Biochemist: The target is pyrimidine/purine nucleoside phosphorylase: MAQFDNVSVKKKANVYFDGKCVSHTVLFPNGTRATVGVIFPGALTFNTGSPELMEINSGACKVRLSGESDWKAYGAGEKFTVPGNSSFDIEVTETLDYVCHFE

The starting nanobody binder, numbered sequentially along its chain, is: QVQLVESGGGLVQAGGSLRLSCAASGSTSNIYVMGWYRQAPGKQRELVAAIFTGGGTYYGDFVKGRFTISRGNAKNTVYLQMNSLSVEDTAVYYCAAATVDDDHNIRFYWGQGTQVTVSS

Co-folded model of the target and the binder:
């Protein structure tokens, strides 16, 4: 994915974990949204409300979904889903450049 | 609560034109986009055109320059000018609006629909 066309972008940034993750919300003409952002190296735990699809443009991480013991590695061009009303742990080793889609 | 009221549908011969109108009322302050969807029998509802509050527009690929979405002078009214209509454009056309709140939650609102019938 190179770009989104025909979108509205909220000017105020979303800042998480004291700046360890930063994103902007993108609003689509069909009434859906995504965030585009970065996660800097470190370990974080995210909670989910809606199901999420995480697409990785660049960087490296490993992810463990709630209720699972194993970590799975992800890098550029890969994606993973997270159930709604859940959580995941993420360890980032190279700054992660991502898109998160909500449904 | 947002209410959407469409008008302007009807019967038209192929090659003809129609103008649809939609007025939004109620709690309209968080609307970020308004637009038109259509649904023919047995098909999925599809986005026809949308206009963002900031003025940007979007058209489905099938529109091919034949339709134009525009905003009325005041208060969340939008129009869809439909030219060069063909039988494939026959559908119920729905006005839609989406709001986004400060927590980035999005809500959809739909009108009741207006029938557009294109005869050959």
């Amino acid at each position: 994915m190179a770009q989104f066309d025909n979108v509205s972008v909220k000017k105020k940034a979303n800042v998480y974990f004291d700046g360890k993750c930063v994103s902007h919300t993108v609003l689509f003409p069909n009434g859906t949204r995504a965030t585009v952002g970065v996660i800097f190296p470190g370990a974080l735990t995210f909670n989910t409300g809606s199901p999420e699809l995480m697409e990785i443009n660049s960087g490296a991480c490993k992810v463990r979904l709630s209720g699972e013991s194993d970590w799975k590695a992800y890098g550029a061009g890969e994606k993973f889903t997270v159930p709604g009303n859940s959580s995941f742990d993420i360890e980032v080793t190279e700054t992660l450049d991502y898109v998160c889609h909500f449904e | 609560q947002v209410q959407l009221v469409e008008s302007g549908g009807g019967l038209v011969q192929a090659g003809g034109s129609l103008r649809l109108s939609c007025a939004a009322s109620g709690s309209t302050s968080n609307i970020y986009v308004m637009g038109w969807y259509r649904q023919a029998p047995g098909k999925q509802r599809e986005l026809v055109a949308a206009i963002f509050t900031g003025g940007g527009t979007y058209y489905g690929d099938f529109v091919k320059g034949r339709f134009t979405i525009s905003r009325g002078n005041a208060k969340n009214t939008v129009y869809l000018q439909m030219n060069s209509l063909s039988v494939e454009d026959t559908a119920v056309y729905y006005c839609a609006a989406a709001t986004v709140d400060d927590d980035h939650n999005i809500r959809f609102y739909w009108g009741q629909g207006t029938q557009v019938t294109v005869s050959s």

Structural biologist: Every structure and effect described here is computed, not measured.

Biochemist: What does Ala98→Leu do in the binder's CDR3 loop?

Structural biologist: Ala98 only grazes the target's Gly31. The replacement is predicted to be very harmful, so alanine stays. The mutant has no reliable bound arrangement, perhaps because leucine needs more room than exists beside the target's backbone.

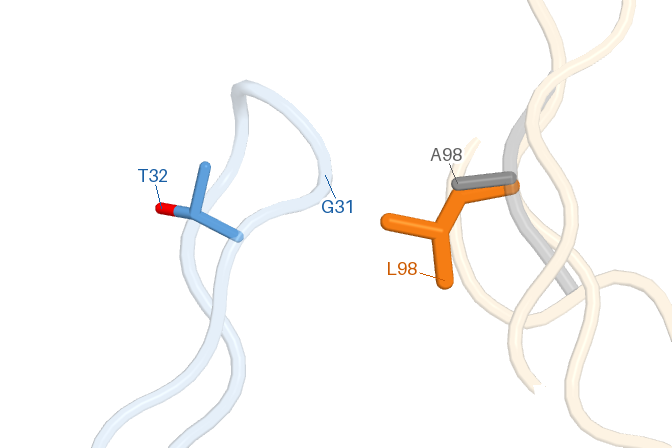
Ala98→Leu overlaid on the earlier pose near target Gly31 and Thr32, with the old side chain gray, the new one orange and target residues blue. In every panel, a dashed line is a polar contact in that particular model; the text goes by what most predictions agree on, which may be fewer bonds.

Biochemist: What about Tyr32→Phe in CDR1 together with Phe108→Tyr in CDR3?

Structural biologist: Tyr32 rests against target Leu27 and hydrogen-bonds to the backbone of Phe28, while the binder's Phe108 lies on target Gly31. The pair ranks better and becomes the best design so far. Phe32 touches target Leu27 and Gly31, and Tyr108 adds a hydrogen bond to Gly31's backbone. Elsewhere, binder Phe52 reaches Leu27, while CDR3 loses contacts with target Leu27 and Lys10. A hydroxyl may be more useful at 108 than at 32, but neither replacement can take the credit alone.

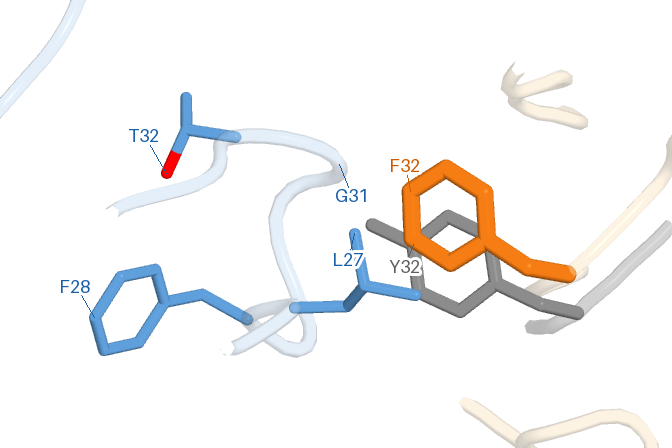
Tyr32→Phe beside target Leu27, Phe28, Gly31 and Thr32.

Biochemist: On that design, how does Ile106→Trp fare?

Structural biologist: Ile106, in CDR3, lies along the target strand formed by Gly31, Thr32 and Arg33. Predicted affinity decreases sharply. No convincing complex emerges, which suggests that the large indole ring does not fit against this strand.

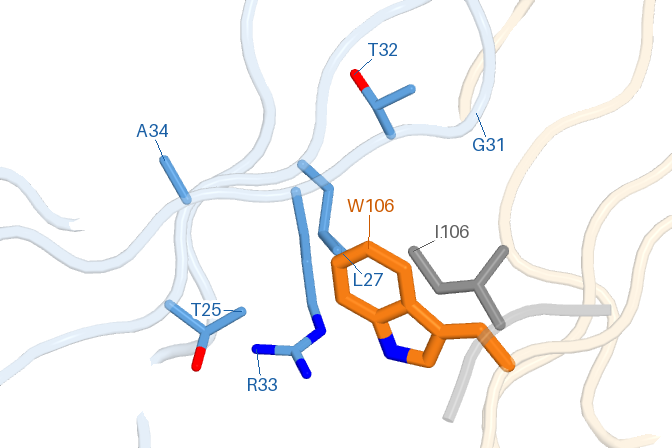
Ile106→Trp overlaid on the earlier pose, near target Leu27, Gly31, Thr32 and Arg33.

Biochemist: And the smaller Ile106→Val?

Structural biologist: This trims one carbon from the side chain spanning those same residues, and the mutant ranks worse. Valine still touches target Arg33 but no longer Gly31 or Thr32, so isoleucine's extra reach probably matters.

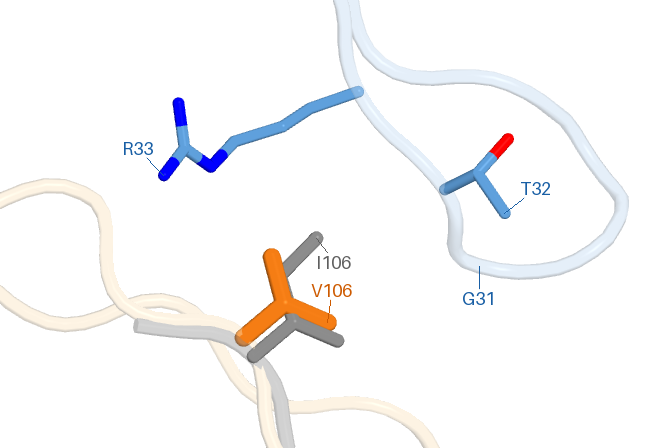
Ile106→Val against target Gly31, Thr32 and Arg33.

Biochemist: What happens with Ile106→Tyr?

Structural biologist: An aromatic ring takes over from the isoleucine on that strand, and this is expected to reduce affinity greatly. As with tryptophan, the binder cannot be placed with confidence. The site seems to suit a medium-sized aliphatic group, and Ile106 stays.

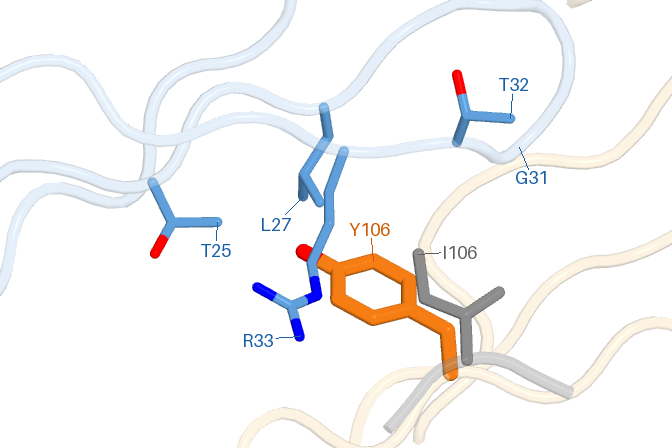
Ile106→Tyr overlaid on the earlier pose, near target Thr25, Leu27 and Arg33.

Biochemist: What does Tyr108→Asp do?

Structural biologist: Tyr108 covers target Gly31 and hydrogen-bonds to its backbone. The mutant ranks far worse, and its position on the target is uncertain. Aspartate is short and cannot donate a side-chain hydrogen bond, and its negative charge may sit poorly near backbone carbonyl oxygens.

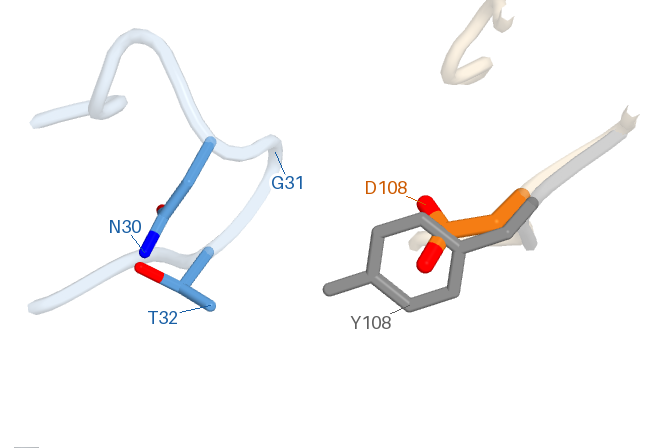
Tyr108→Asp overlaid on the earlier pose, near target Asn30, Gly31 and Thr32.

Biochemist: Moving to CDR2, what about Phe52→Tyr?

Structural biologist: Phe52 contacts a broad target patch made of Val7, Ser8, Leu27, Phe28 and Pro29. The replacement is predicted to be harmful. Tyrosine gains hydrogen bonds to the target backbone at Asn6 and Leu27, but loses the nonpolar contact with Leu27, and binder Tyr58 parts from Asn6. Burying a hydroxyl means stripping water from it, and the new bonds may not repay that cost and the disturbed fit.

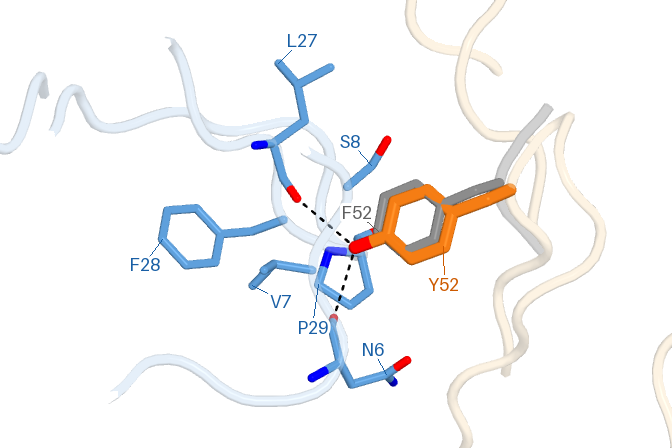
Phe52→Tyr among target Asn6, Val7, Ser8, Leu27, Phe28 and Pro29.

Biochemist: How does Phe32→Val compare with the best design so far?

Structural biologist: The Phe32 ring bridges target Leu27 and Gly31. With valine, predicted affinity decreases steeply, and there is no dependable binding geometry. Valine is also hydrophobic, but probably too short to cover that surface.

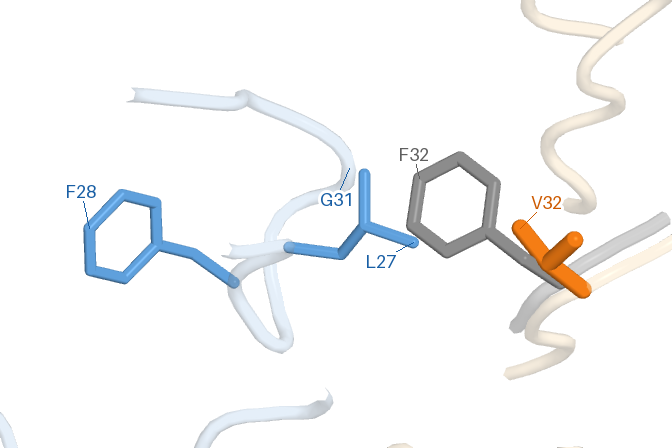
Phe32→Val overlaid on the earlier pose, near target Leu27, Phe28 and Gly31.

Biochemist: And Phe32→Ile combined with Ala50→Leu?

Structural biologist: Besides the ring on target Leu27 and Gly31, this changes a small CDR2 residue that sits against target Pro29. The mutant ranks far worse and yields no trustworthy complex. Losing the ring, crowding the proline or both could be responsible; this pair cannot separate them.

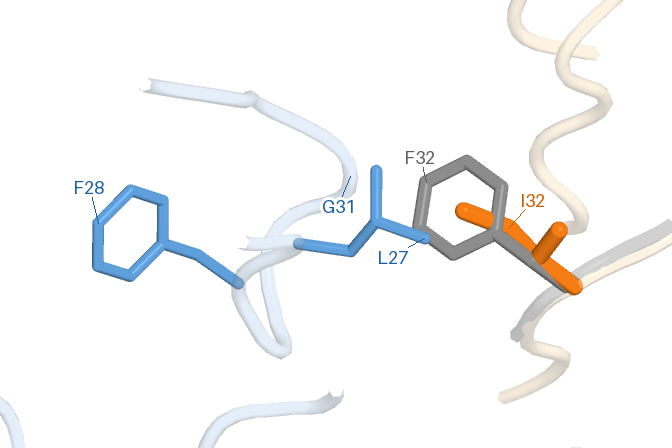
Phe32→Ile overlaid on the earlier pose, near target Leu27, Phe28 and Gly31.

Biochemist: What about Val33→Thr in CDR1 along with Ile106→Val?

Structural biologist: Val33 lightly brushes target Pro29 and Gly31, and Ile106 spans target Gly31 to Arg33. The combination is expected to reduce affinity, so neither replacement is kept. Thr33 contacts Pro29 and hydrogen-bonds to its backbone, while Val106 retains only Arg33, and several contacts shift elsewhere. Since Val106 alone also ranks worse, it could account for the loss, and the new bond does not rescue it.

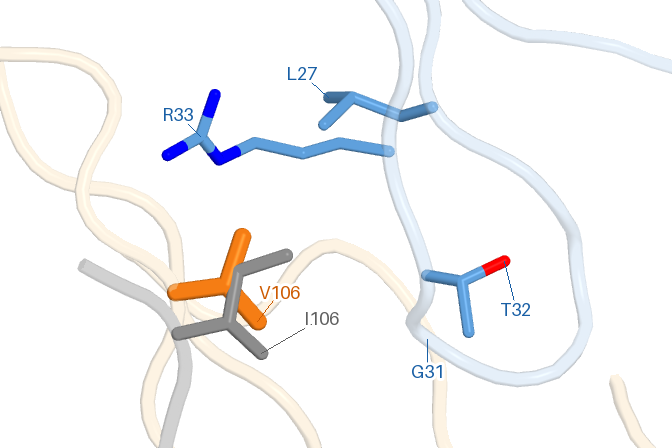
Ile106→Val in the double mutant, beside target Leu27, Gly31, Thr32 and Arg33.

Biochemist: What does Asp101→Phe do in CDR3?

Structural biologist: Asp101 makes only glancing contact with target Lys10. The replacement is predicted to be harmless, but brings no clear gain and is not carried forward. Phe101 finds no lasting partner, while binder Asp103 forms a salt bridge with Lys10. The side chain at 101 seems to contribute little.

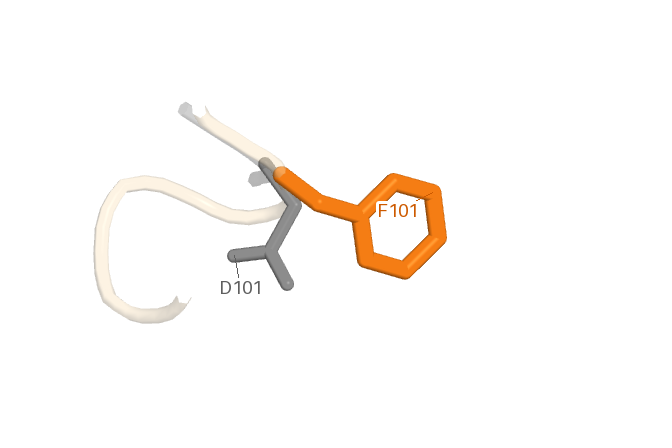
Asp101→Phe, with no target residue close enough to be drawn.

Biochemist: And His104→Asp, in the same loop?

Structural biologist: His104 hydrogen-bonds to target Asn14 and leans on target Arg33, to which it also makes a backbone hydrogen bond. Predicted affinity increases greatly, making this the best design so far. Asp104 gives up Asn14 but keeps the Arg33 interactions, forms a salt bridge with target Lys10, and touches and hydrogen-bonds to target Thr25. The binder's Val100 also regains Leu27, and its Asp101 recovers a backbone hydrogen bond to Lys10. A compact carboxylate probably suits a site flanked by lysine and arginine, with a threonine hydroxyl available as a partner.

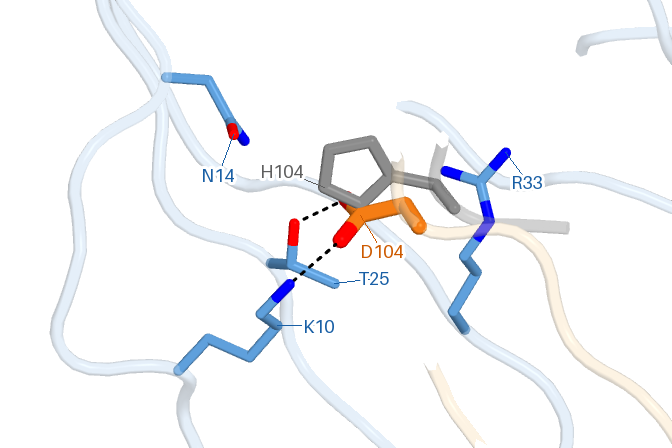
His104→Asp among target Lys10, Asn14, Thr25 and Arg33.

Biochemist: With Asp104 in place, how does Phe52→Leu fare?

Structural biologist: Here Phe52 touches target Asn6 to Ser8 and Leu27 to Pro29. The mutant ranks about the same, and phenylalanine stays. Leucine reaches only Val7 and Pro29. In the binder's framework, Tyr37 loses its hydrogen bond to target Asn30, and Leu47 loses Pro29. The contacts alone do not explain the unchanged ranking, though the contrast with tyrosine suggests that being nonpolar matters more here than being aromatic.

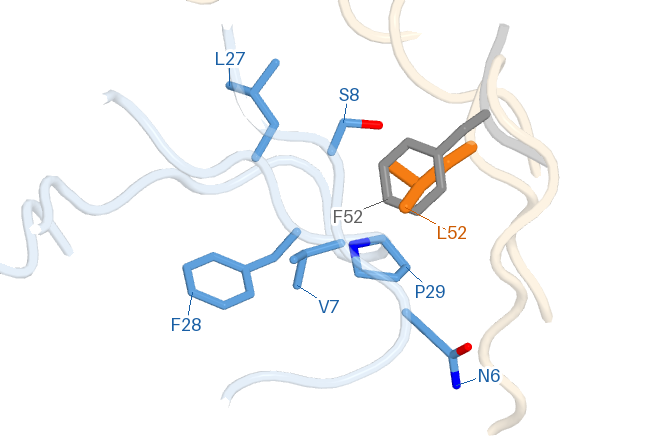
Phe52→Leu among target Asn6, Val7, Ser8, Leu27, Phe28 and Pro29.

Biochemist: What does Val33→Thr do by itself?

Structural biologist: Val33 now sits against target Pro29. The replacement is predicted to be harmful. Threonine keeps that contact and adds a hydrogen bond to the proline's backbone, and binder Thr57 gains a backbone hydrogen bond to target Asn6, but binder Leu47 loses Pro29. Valine and threonine have similar shapes, so the cost may come from putting a polar group into a nonpolar cluster.

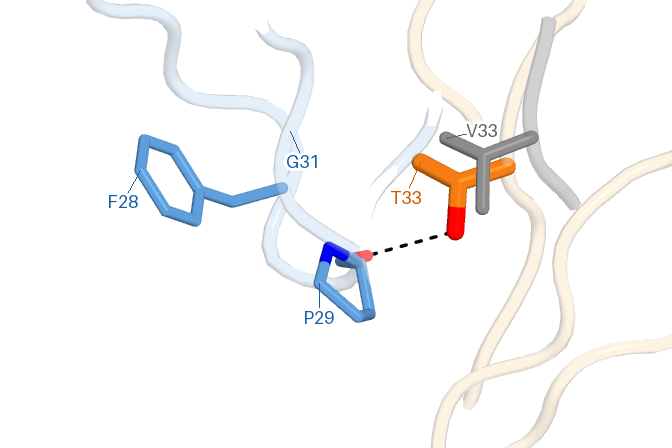
Val33→Thr beside target Phe28, Pro29 and Gly31.

Biochemist: What about Asp104→Tyr together with Ile106→Asp?

Structural biologist: Asp104 engages target Lys10, Thr25 and Arg33, while Ile106 now touches target Thr32 and Arg33. This mutant ranks far worse. Tyr104 hardly reaches Arg33 and loses the Lys10 and Thr25 interactions, although Asp106 forms a salt bridge with Arg33. An acid at 106 apparently cannot make up for what is removed, but the blame cannot be divided between the replacements.

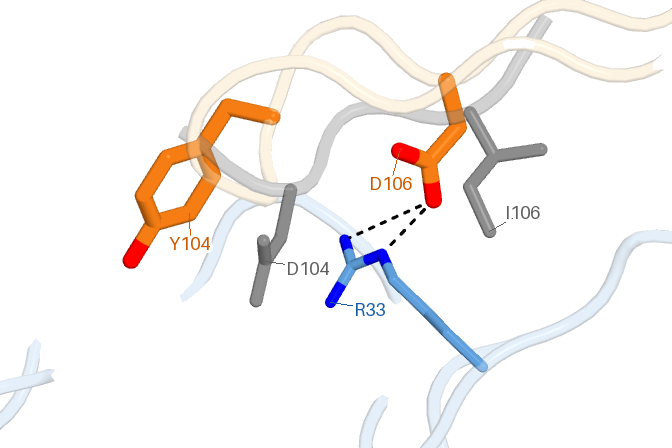
Asp104→Tyr and Ile106→Asp near target Arg33, with the old binder overlaid on the new pose.

Biochemist: And Phe32→Ile alone?

Structural biologist: Phe32 still lies across target Leu27 and Gly31. Isoleucine is expected to reduce affinity severely, even with Ala50 intact, and no credible bound structure results. Together with the valine mutant, this suggests that a β-branched side chain cannot stand in for the flat ring.

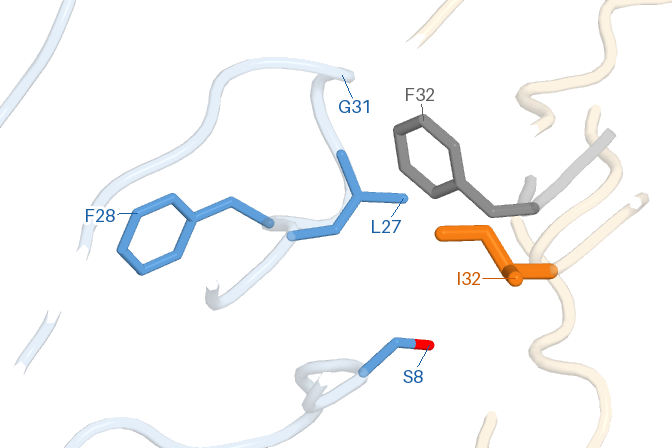
Phe32→Ile overlaid on the earlier pose, near target Ser8, Leu27, Phe28 and Gly31.

Biochemist: How does Tyr108→Lys fare?

Structural biologist: Tyr108 rests on target Gly31 and bonds to its backbone. The replacement is predicted to be helpful and is kept. Lys108 hydrogen-bonds to the backbone of target Asn30 instead, and binder Ala98 settles against Gly31. A long, flexible hydrogen-bond donor probably suits the backbone carbonyls here, which would also fit the poor result with aspartate.

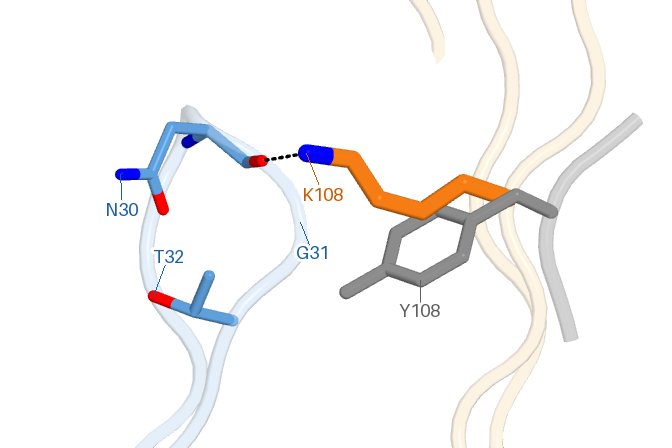
Tyr108→Lys beside target Asn30, Gly31 and Thr32.

Biochemist: Which design is best overall?

Structural biologist: The one that differs from the start by Tyr32→Phe, His104→Asp and Phe108→Lys. It ranks far better than the starting design, and its interface is predicted with confidence. Its sequence is: QVQLVESGGGLVQAGGSLRLSCAASGSTSNIFVMGWYRQAPGKQRELVAAIFTGGGTYYGDFVKGRFTISRGNAKNTVYLQMNSLSVEDTAVYYCAAATVDDDDNIRKYWGQGTQVTVSS

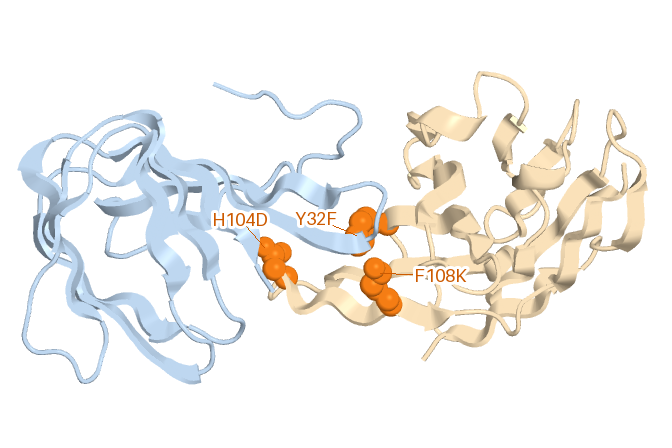
The final complex, with the target pale blue, the binder pale orange and the side chains that differ from the start as orange spheres.

Biochemist: So what does this target want from a binder?

Structural biologist: The predictions favor a close, largely nonpolar fit around the target's Leu27 to Gly31. That means an aromatic ring at binder position 32, valine at 33, and phenylalanine or leucine at 52. The binder's Leu47, Ala50 and Tyr58 also surround target Pro29, and its Tyr37 bonds to the backbone of target Asn30, though their individual contributions are not isolated.

In CDR3, they favor aspartate at 104 to meet target Lys10, Thr25 and Arg33, the replacement with the largest predicted benefit. They also prefer a small alanine at 98, isoleucine at 106 beside Arg33, and a long hydrogen-bond donor at 108, with lysine ahead of tyrosine. Position 101 appears tolerant.

They disfavor leucine at 98, aromatic rings or a shorter side chain at 106, β-branched residues at 32 and aspartate at 108. They also argue against hydroxyls at 33 and 52, where an added hydrogen bond comes with lower predicted affinity.